A methionine on a target helix sits at the centre of this site, with more methionines to one side and arginines to the other. The target is an SCP2 domain-containing protein from Chloroflexota, and its partner is a 94-residue minibinder.

Target: MPKEELCMSIPFPSDQWIKAMMEDLNHSSSYEEAAKNWEGDFVFVIEPGGKLDKPVRLYMDLWHGKCRNAYQIPDGEVVNSAFRLSGPVAVWKKVMTKQLDPMQAMMTGQLKLTGNMAMVMRNVRAAKELVESCTRIPTEFPL

Starting binder: SLAEVRQRFRRKVPSHFRIFRWLYRQFLAQLRAALAAASGGQQRRILRQARREYRDARRDFLLDQARAARLFEADLAEDARQGRPPGATMNQNQ

Co-folded model of the target and the binder:
């Protein structure tokens, strides 16, 4: 009998979801190689849409090809991060399901990125590997 | 056909260069702001670092383009060995 554990979708955005992404990234040799020189933590801001009534903020500490910590930021908590990426949940779904290239989303203003652009410019392939990780997580979107 | 699959791959190249160019413009905007806020000695340090960052970014971008081309050709070769249509492995890995 095949094991059917972990067949369930994980709600996005949530603490459970970003922790599942940390686990996937930390077992991805392709991400580790692509992001080996990356230094900078992220706050991801998922803005309301569909069934999502309030913004949700997710944190990942990305460092040298590993994710050292990941959690949903409690409402009201101030977190200063090296990078911040924000946009509507519908845009996040398109990017995470490979319907919209993440760089295209930024170029058209659908996602807004702040942080050191020199680091981003040197590590474009790592962005592709982050999306690949998203596609491996069974995800339920609030749309 | 094989020729059609190769053409589709080559058509992606201009969009990759457009992305890099857009990132470069963002980098230059940040550099310009940093220089405007800095003294003469600090400006020289900022410029030296920016030159290194651009050199490394350009090299890494070109290496990534070369790597993508090699992987594409390897996928085509694997499709041929397995008797699959050209592009089958690449579609699976997308």
């Amino acid at each position: 009998m095949p094991k059917e554990e972990l067949c369930m979708s994980i709600p996005f955005p949530s603490d459970q979801w970003i922790k599942a992404m940390m686990e996937d990234l930390n077992h991805s040799s392709s991400y580790e190689e692509a992001a080996k020189n990356w230094e900078g933590d992220f706050v991801f801001v998922i803005e309301p849409g569909g069934k999502l009534d309030k913004p949700v903020r997710l944190y990942m500490d990305l460092w040298h090809g590993k994710c050292r910590n990941a959690y949903q930021i409690p409402d009201g908590e101030v977190v200063n991060s090296a990078f911040r990426l924000s946009g509507p949940v519908a845009v996040w779904k398109k990017v995470m399901t490979k319907q919209l290239d993440p760089m295209q989303a930024m170029m058209t203003g659908q996602l807004k990125l702040t942080g050191n652009m020199a680091m981003v410019m040197r590590n474009v392939r790592a962005a592709k590997e982050l999306v690949e990780s998203c596609t491996r997580i069974p995800t339920e979107f609030p749309l | 056909s094989l020729a059609e699959v190769r053409q589709r791959f080559r058509r992606k190249v201009p969009s990759h260069f457009r992305i890099f160019r857009w990132l470069y413009r963002q980098f230059l905007a940040q550099l310009r702001a940093a220089l405007a806020a800095a003294s003469g000695g600090q400006q020289r340090r900022i410029l030296r670092q920016a030159r290194r960052e651009y050199r490394d970014a350009r090299r890494d971008f070109l290496l990534d383009q070369a790597r993508a081309a090699r992987l594409f050709e390897a996928d085509l070769a694997e499709d041929a060995r397995q008797g699959r249509p050209p592009g089958a492995t690449m579609n699976q890995n997308q």

That central residue is the target's Met121, covered by the binder's Phe20, Leu23, Tyr24 and Phe27 from helix 1 and Ala57 from helix 2. Each binder mutant is compared with the parent, the best design so far. All structures and outcomes here are computed, so real binding may differ.

## Mutant 1

How do Ala57 to Tyr and Asp60 to Trp look for binding?

Prediction: Very poor. In the parent, Ala57 lies against the target's Met121 and Arg122, while Asp60 grazes Arg122. The mutant has no reliable pose, perhaps because two large rings crowd this face of helix 2.

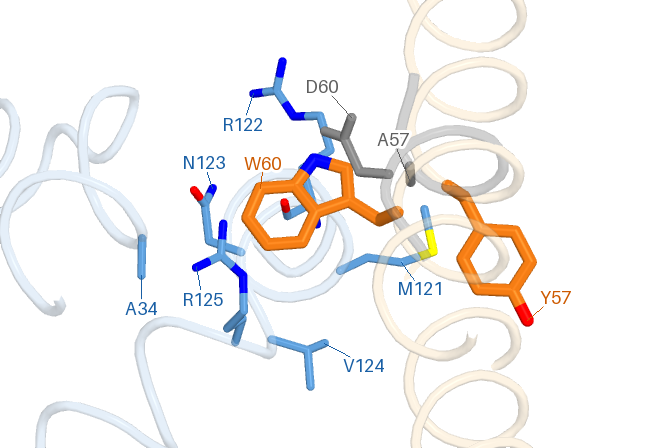
Ala57 to Tyr and Asp60 to Trp overlaid on the parent's pose, with old side chains gray, new ones orange and target residues, including Met121 and Arg122, blue. These views use one predicted model apiece and draw its polar contacts as dashes; the text counts only contacts that most of the models share.

## Mutant 2

Do Trp22 to Phe and Gln30 to Arg help or harm binding?

Prediction: They harm it greatly. Trp22 covers the target's Met106 and Met107, and Gln30 hydrogen-bonds to its backbone at Gly115 and Met117. With both replaced, no convincing complex emerges; either substitution could be responsible.

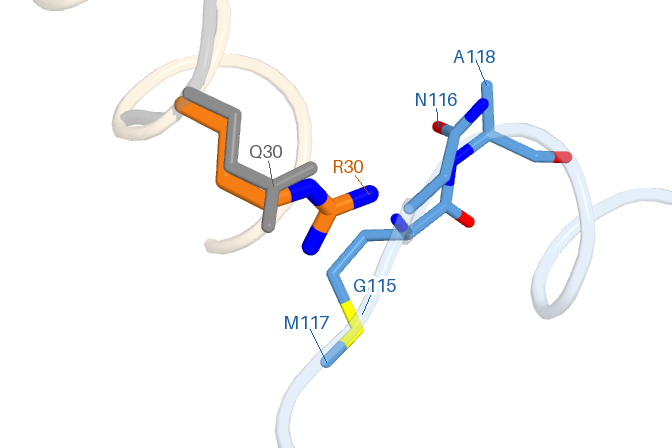
Gln30 to Arg overlaid on the parent's pose, near target Gly115 and Met117.

## Mutant 3

With Leu23 to Lys and Asp64 to Asn, would you expect a stronger or weaker binder?

Prediction: Weaker. Leu23's contact with target Met121 and Asp64's salt bridge to target Arg125 disappear. The binder adopts another pose, with Lys23 against target Met8 and Ile10, plausibly because burying a charge at the original site is costly.

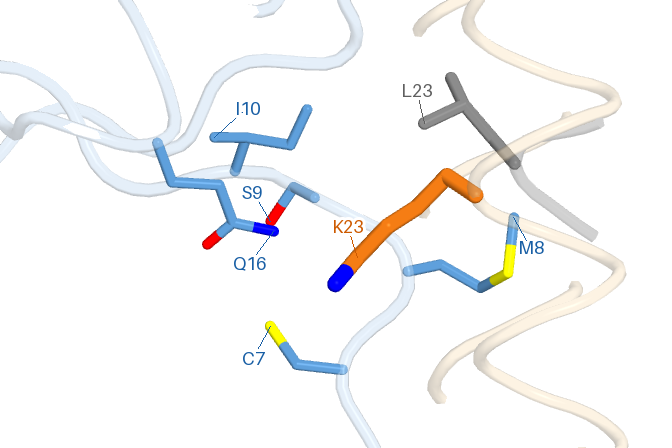
Leu23 to Lys near target Met8 and Ile10, with the parent overlaid on the new pose.

## Mutant 4

Is the mutant with Trp22 to Leu, Leu23 to Trp and Phe27 to Val stronger or weaker than the parent?

Prediction: Far weaker, with no dependable pose. The original trio covers target Met106, Met107, Ala118 and Met121. All three replacements are hydrophobic, which suggests that shape matters too.

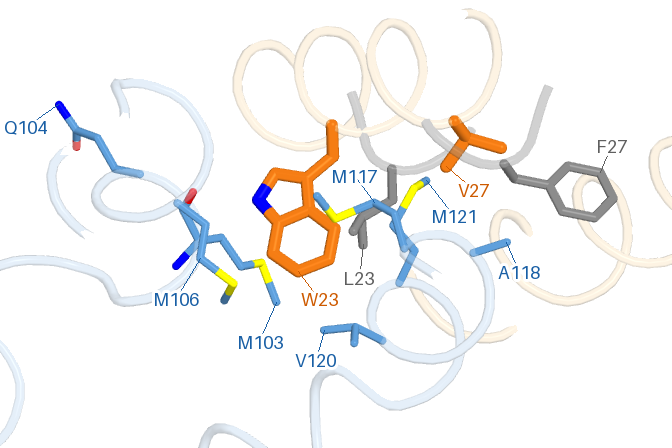
Leu23 to Trp and Phe27 to Val near target Met117, Ala118 and Met121.

## Mutant 5

What do Val5 to Ala and Ser15 to Gln do for binding?

Prediction: Binding improves, and this becomes the parent. Neither helix 1 position touches the target steadily, before or after. The binder's distant Asn93 gains a backbone hydrogen bond to target Lys98, but the contacts offer no direct explanation.

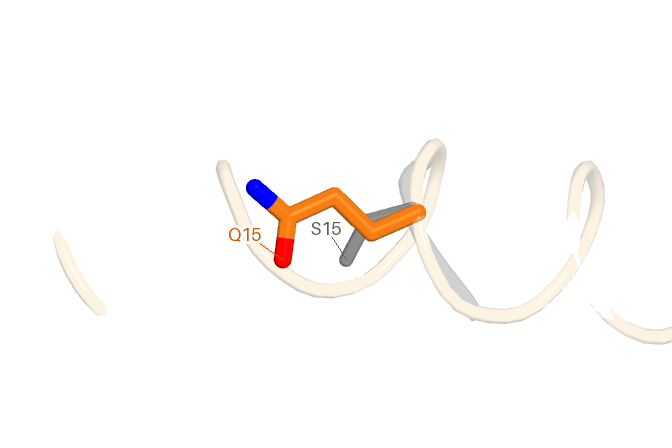
Ser15 to Gln, with no target residue close enough to draw.

## Mutant 6

Do His16 to Asn and Gln30 to Asn help or harm?

Prediction: They harm binding. Position 16 makes no steady contact either way. The shorter Asn30 keeps the hydrogen bond to target Gly115 but loses Met117, possibly for lack of reach. The binder's Asn93 also loses its new bond.

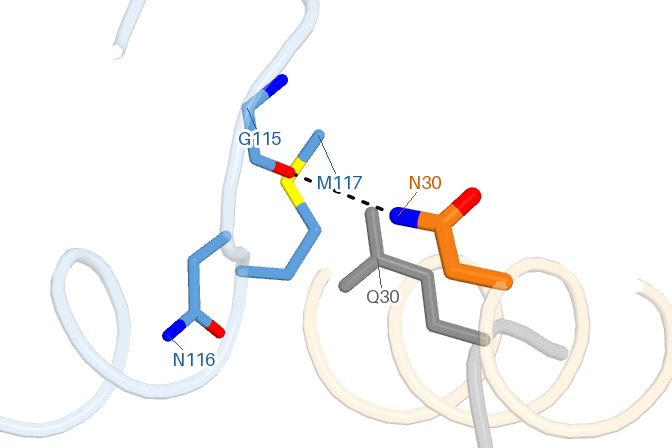
Gln30 to Asn beside target Gly115 and Met117.

## Mutant 7

Would His16 to Asn with Arg67 to Glu make a stronger or weaker binder?

Prediction: Weaker. Arg67, on helix 2, rests against target Arg125 despite their like charges. Glutamate might seem a better partner, yet Glu67 finds no lasting contact, and neither does Asn16.

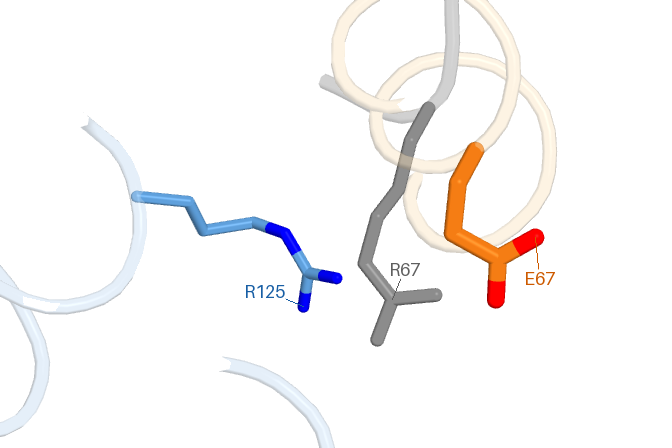
Arg67 to Glu near target Arg125.

## Mutant 8

Is the mutant with Arg67 to Glu and Asp75 to Glu stronger or weaker than the parent?

Prediction: Weaker. Position 75 stays out of the interface, while binder positions 64 and 67 both stop packing against target Arg125. Here that packing may outweigh any relief of repulsion.

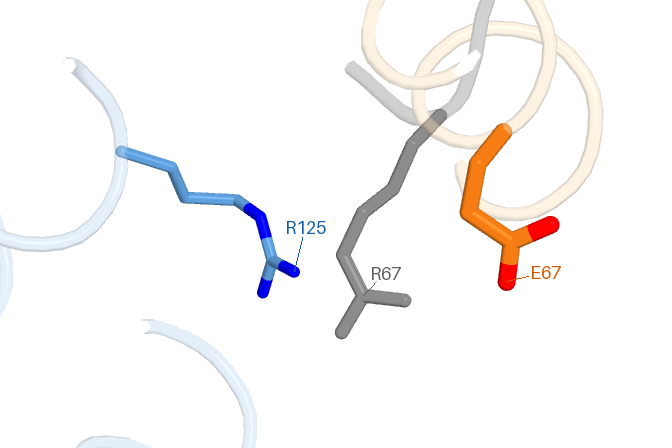
Arg67 to Glu alongside target Arg125.

## Mutant 9

How do Arg18 to Glu and Ile19 to Val look?

Prediction: Unremarkable, with binding about unchanged. The smaller Val19 keeps target Met103 but loses Met107, while Glu18 settles against Met107, which Arg18 only brushes. The two effects may cancel.

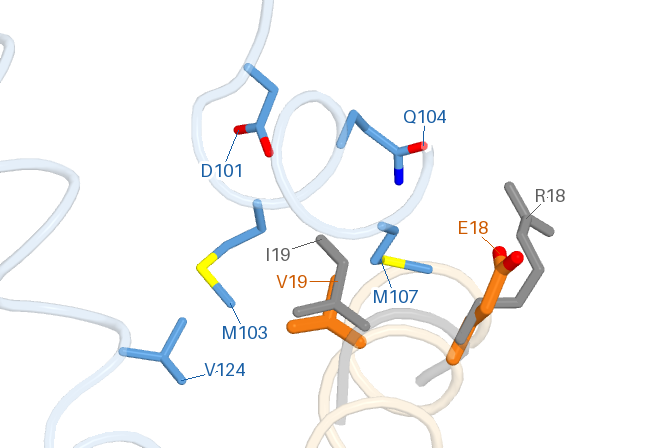
Arg18 to Glu and Ile19 to Val near target Met103 and Met107.

## Mutant 10

Do Phe27 to Trp and Ala57 to Thr help or harm?

Prediction: They harm binding. Both larger residues keep their contacts around target Met121, and Trp27 adds Met117, but the binder's Asp64 no longer leans on target Arg125. Extra bulk may disturb the seating of helix 2.

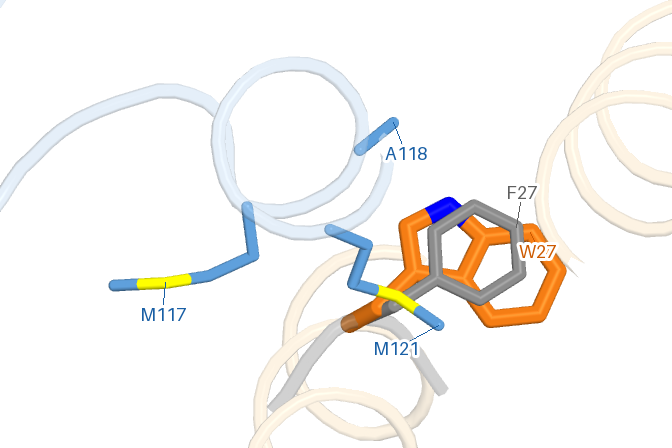
Phe27 to Trp beside target Met117, Ala118 and Met121.

## Mutant 11

With Lys12 to Ser, His16 to Asn and Gln30 to Asn, would you expect stronger or weaker binding?

Prediction: Stronger, and all three carry forward into a new parent. The pose shifts: position 16, previously free, now touches target Val124 and joins Gln15 in hydrogen-bonding to target Lys128. The binder's Ile19 trades target Met107 for Val124 and Lys128, while Asn30 gives up Gln30's backbone bonds. Only Ser12 separates this from mutant 6, so it tips the balance in this combination, although its faint contact with Lys128 does not explain how.

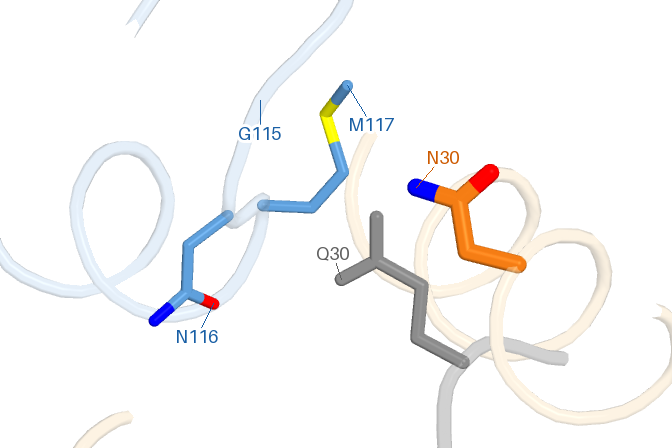
Gln30 to Asn near target Gly115, Asn116 and Met117.

## Mutant 12

Is the mutant with Arg67 to Glu and Ala74 to Arg stronger or weaker than this parent?

Prediction: Neither; about on par. In the shifted pose, Arg67 forms a salt bridge with target Glu33 but sits near the target's positive Lys36 and Arg125. Glu67 instead faces Glu33's like charge, so neither sign seems ideal. Position 74 stays free.

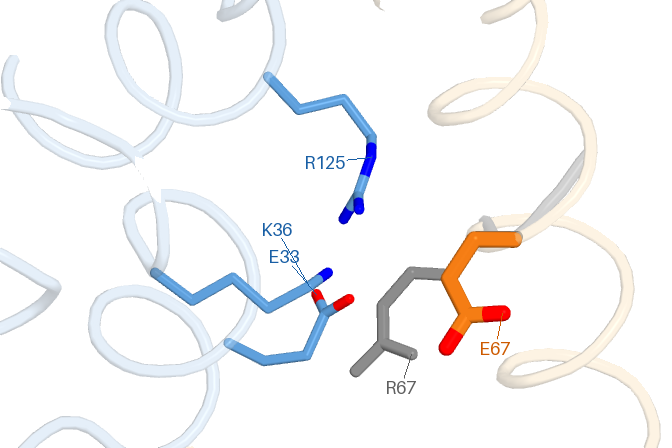
Arg67 to Glu near target Glu33, Lys36 and Arg125.

## Mutant 13

How do Asn16 to Leu, Gln26 to Pro and Glu53 to Ala look?

Prediction: Very poor, with no trustworthy pose. Leucine cannot supply Asn16's hydrogen bond to target Lys128, and proline may distort helix 1 where Gln26 meets target Met117. Glu53 has only glancing contacts to lose.

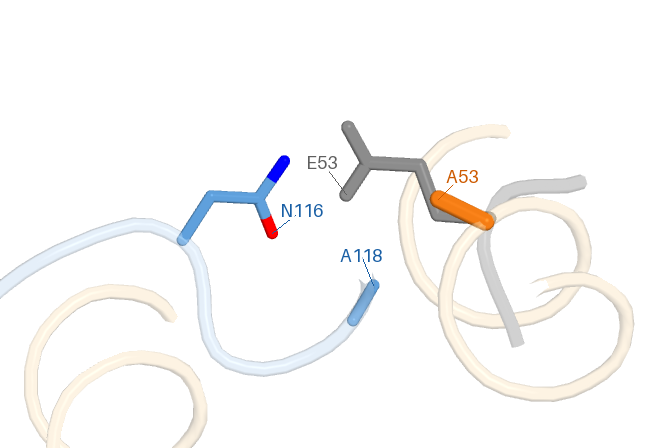
Glu53 to Ala overlaid on the parent's pose, near target Asn116 and Ala118.

## Mutant 14

Do Leu23 to Met, Asp60 to Gln and Asp64 to Ala help or harm?

Prediction: They harm binding severely, leaving the pose uncertain. The parent's aspartates form salt bridges with target Arg122 and Arg125. Losing both is a plausible cause, though replacing Leu23 against target Val120 and Met121 may contribute.

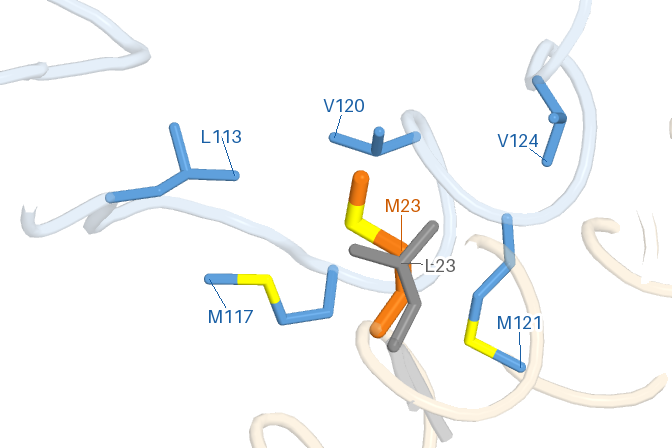
Leu23 to Met overlaid on the parent's pose, near target Val120 and Met121.

## Mutant 15

Would Trp22 to Phe with Leu71 to Arg give a stronger or weaker binder?

Prediction: Neither; it is comparable, and the parent stays. Phe22 retains target Met103, Met106 and Met107, while Arg71 adds a salt bridge where Leu71 simply touches target Glu33. This hints that Arg30 is the problem in mutant 2, although the parents differ.

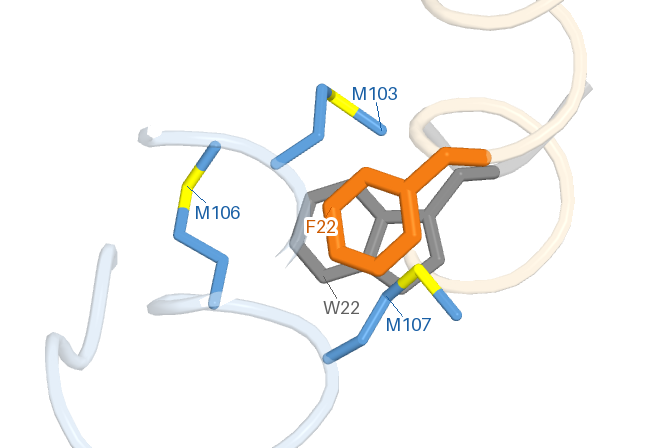
Trp22 to Phe beside target Met103, Met106 and Met107.

## Mutant 16

Is the mutant with Asn16 to His and Ala74 to Arg stronger or weaker than the parent?

Prediction: Weaker. His16 touches target Val124 and Arg125, but binder positions 15, 16 and 19 all let go of target Lys128. Arg74 makes no steady contact, leaving histidine the likelier cause.

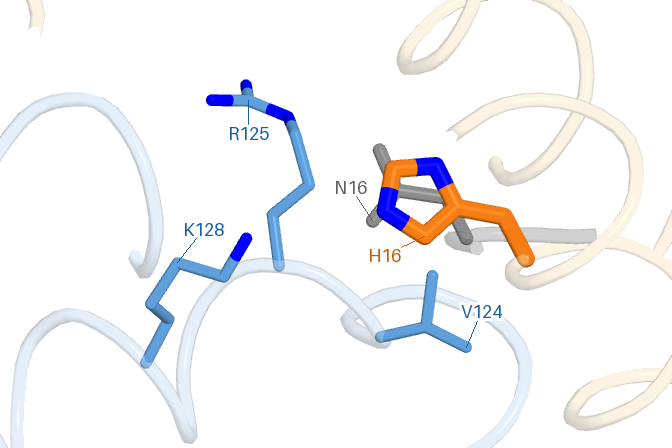
Asn16 to His near target Val124, Arg125 and Lys128.

## Mutant 17

How do Leu23 to Lys, Asp64 to Leu and Gln94 to His look?

Prediction: Binding deteriorates sharply. In a different pose, position 23 leaves target Val120 and Met121 for Met8 and Ile10, echoing mutant 3. Leu64, unable to form a salt bridge, meets target Thr97 and Thr135, and the loosely placed terminal residue moves to target Arg122.

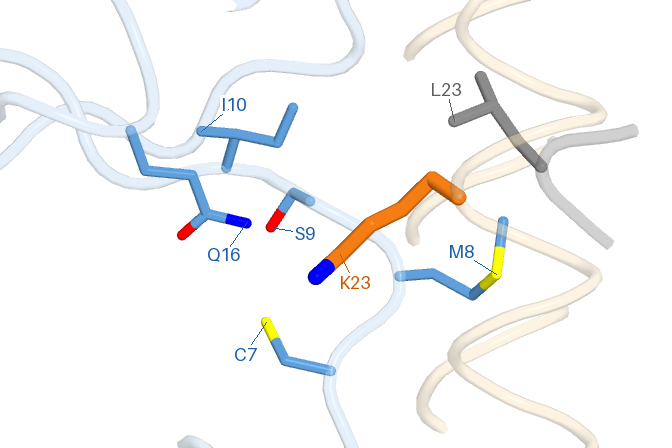
Leu23 to Lys beside target Met8 and Ile10, with the parent overlaid on the new pose.

## Mutant 18

Do Leu23 to Tyr, Phe27 to Leu and Asp60 to Tyr help or harm?

Prediction: They harm binding greatly, and no clear pose emerges. The substitutions reshape two contacts with target Met121 and remove the charge paired with target Arg122, so the blame cannot be divided.

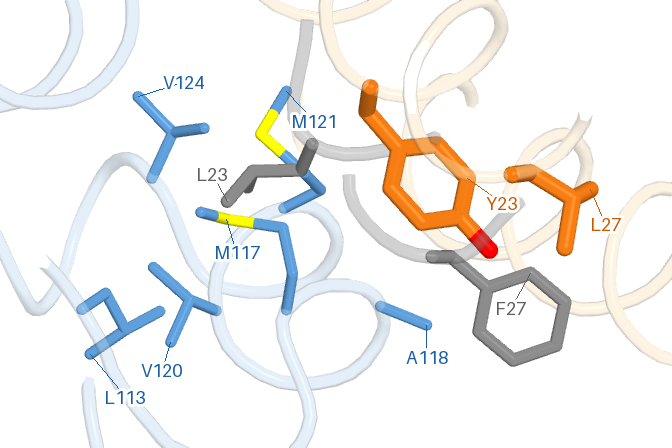
Leu23 to Tyr and Phe27 to Leu near target Met117, Val120 and Met121.

## Mutant 19

Would Gln15 to Leu, Phe20 to Tyr and Arg67 to Lys make binding stronger or weaker?

Prediction: Much weaker. Lys67 preserves the salt bridge to target Glu33, and Tyr20 still touches target Met121, though the binder's Phe27 no longer does. Leu15 cannot hydrogen-bond to target Lys128, and Asn16 and Ile19 lose it too, which may explain part of the decline.

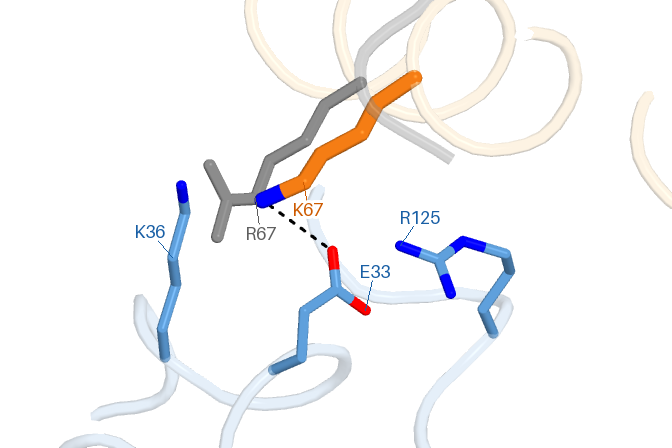
Arg67 to Lys near target Glu33, Lys36 and Arg125.

## What the target wants

The best design is mutant 11, predicted to bind far better than the start. It carries Val5 to Ala, Lys12 to Ser, Ser15 to Gln, His16 to Asn and Gln30 to Asn.

Final binder: SLAEARQRFRRSVPQNFRIFRWLYRQFLANLRAALAAASGGQQRRILRQARREYRDARRDFLLDQARAARLFEADLAEDARQGRPPGATMNQNQ

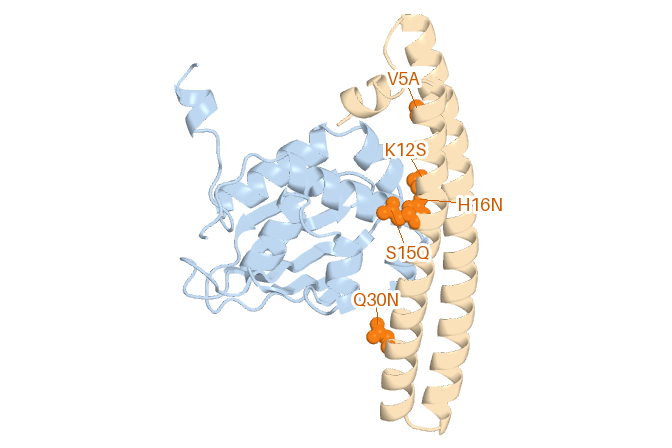
The final complex, target pale blue and binder pale orange, with side chains that differ from the start as orange spheres.

The predictions favor a hydrophobic binder face fitted to the target's methionines: Ile19, Phe20, an aromatic ring at 22, Leu23, Tyr24 and Phe27, with a small Ala57 alongside. Around it, they favor the amides Gln15 and Asn16 for target Lys128, in company with Ser12, and the acids Asp60 and Asp64 for target Arg122 and Arg125. Binder positions 67 and 71 appear more tolerant in the final pose.

They argue against lysine or large rings at 23, extra bulk at 57, proline within helix 1, and removing the partners of the target's positive residues. Because every mutant combines substitutions, these preferences for individual positions remain inferences.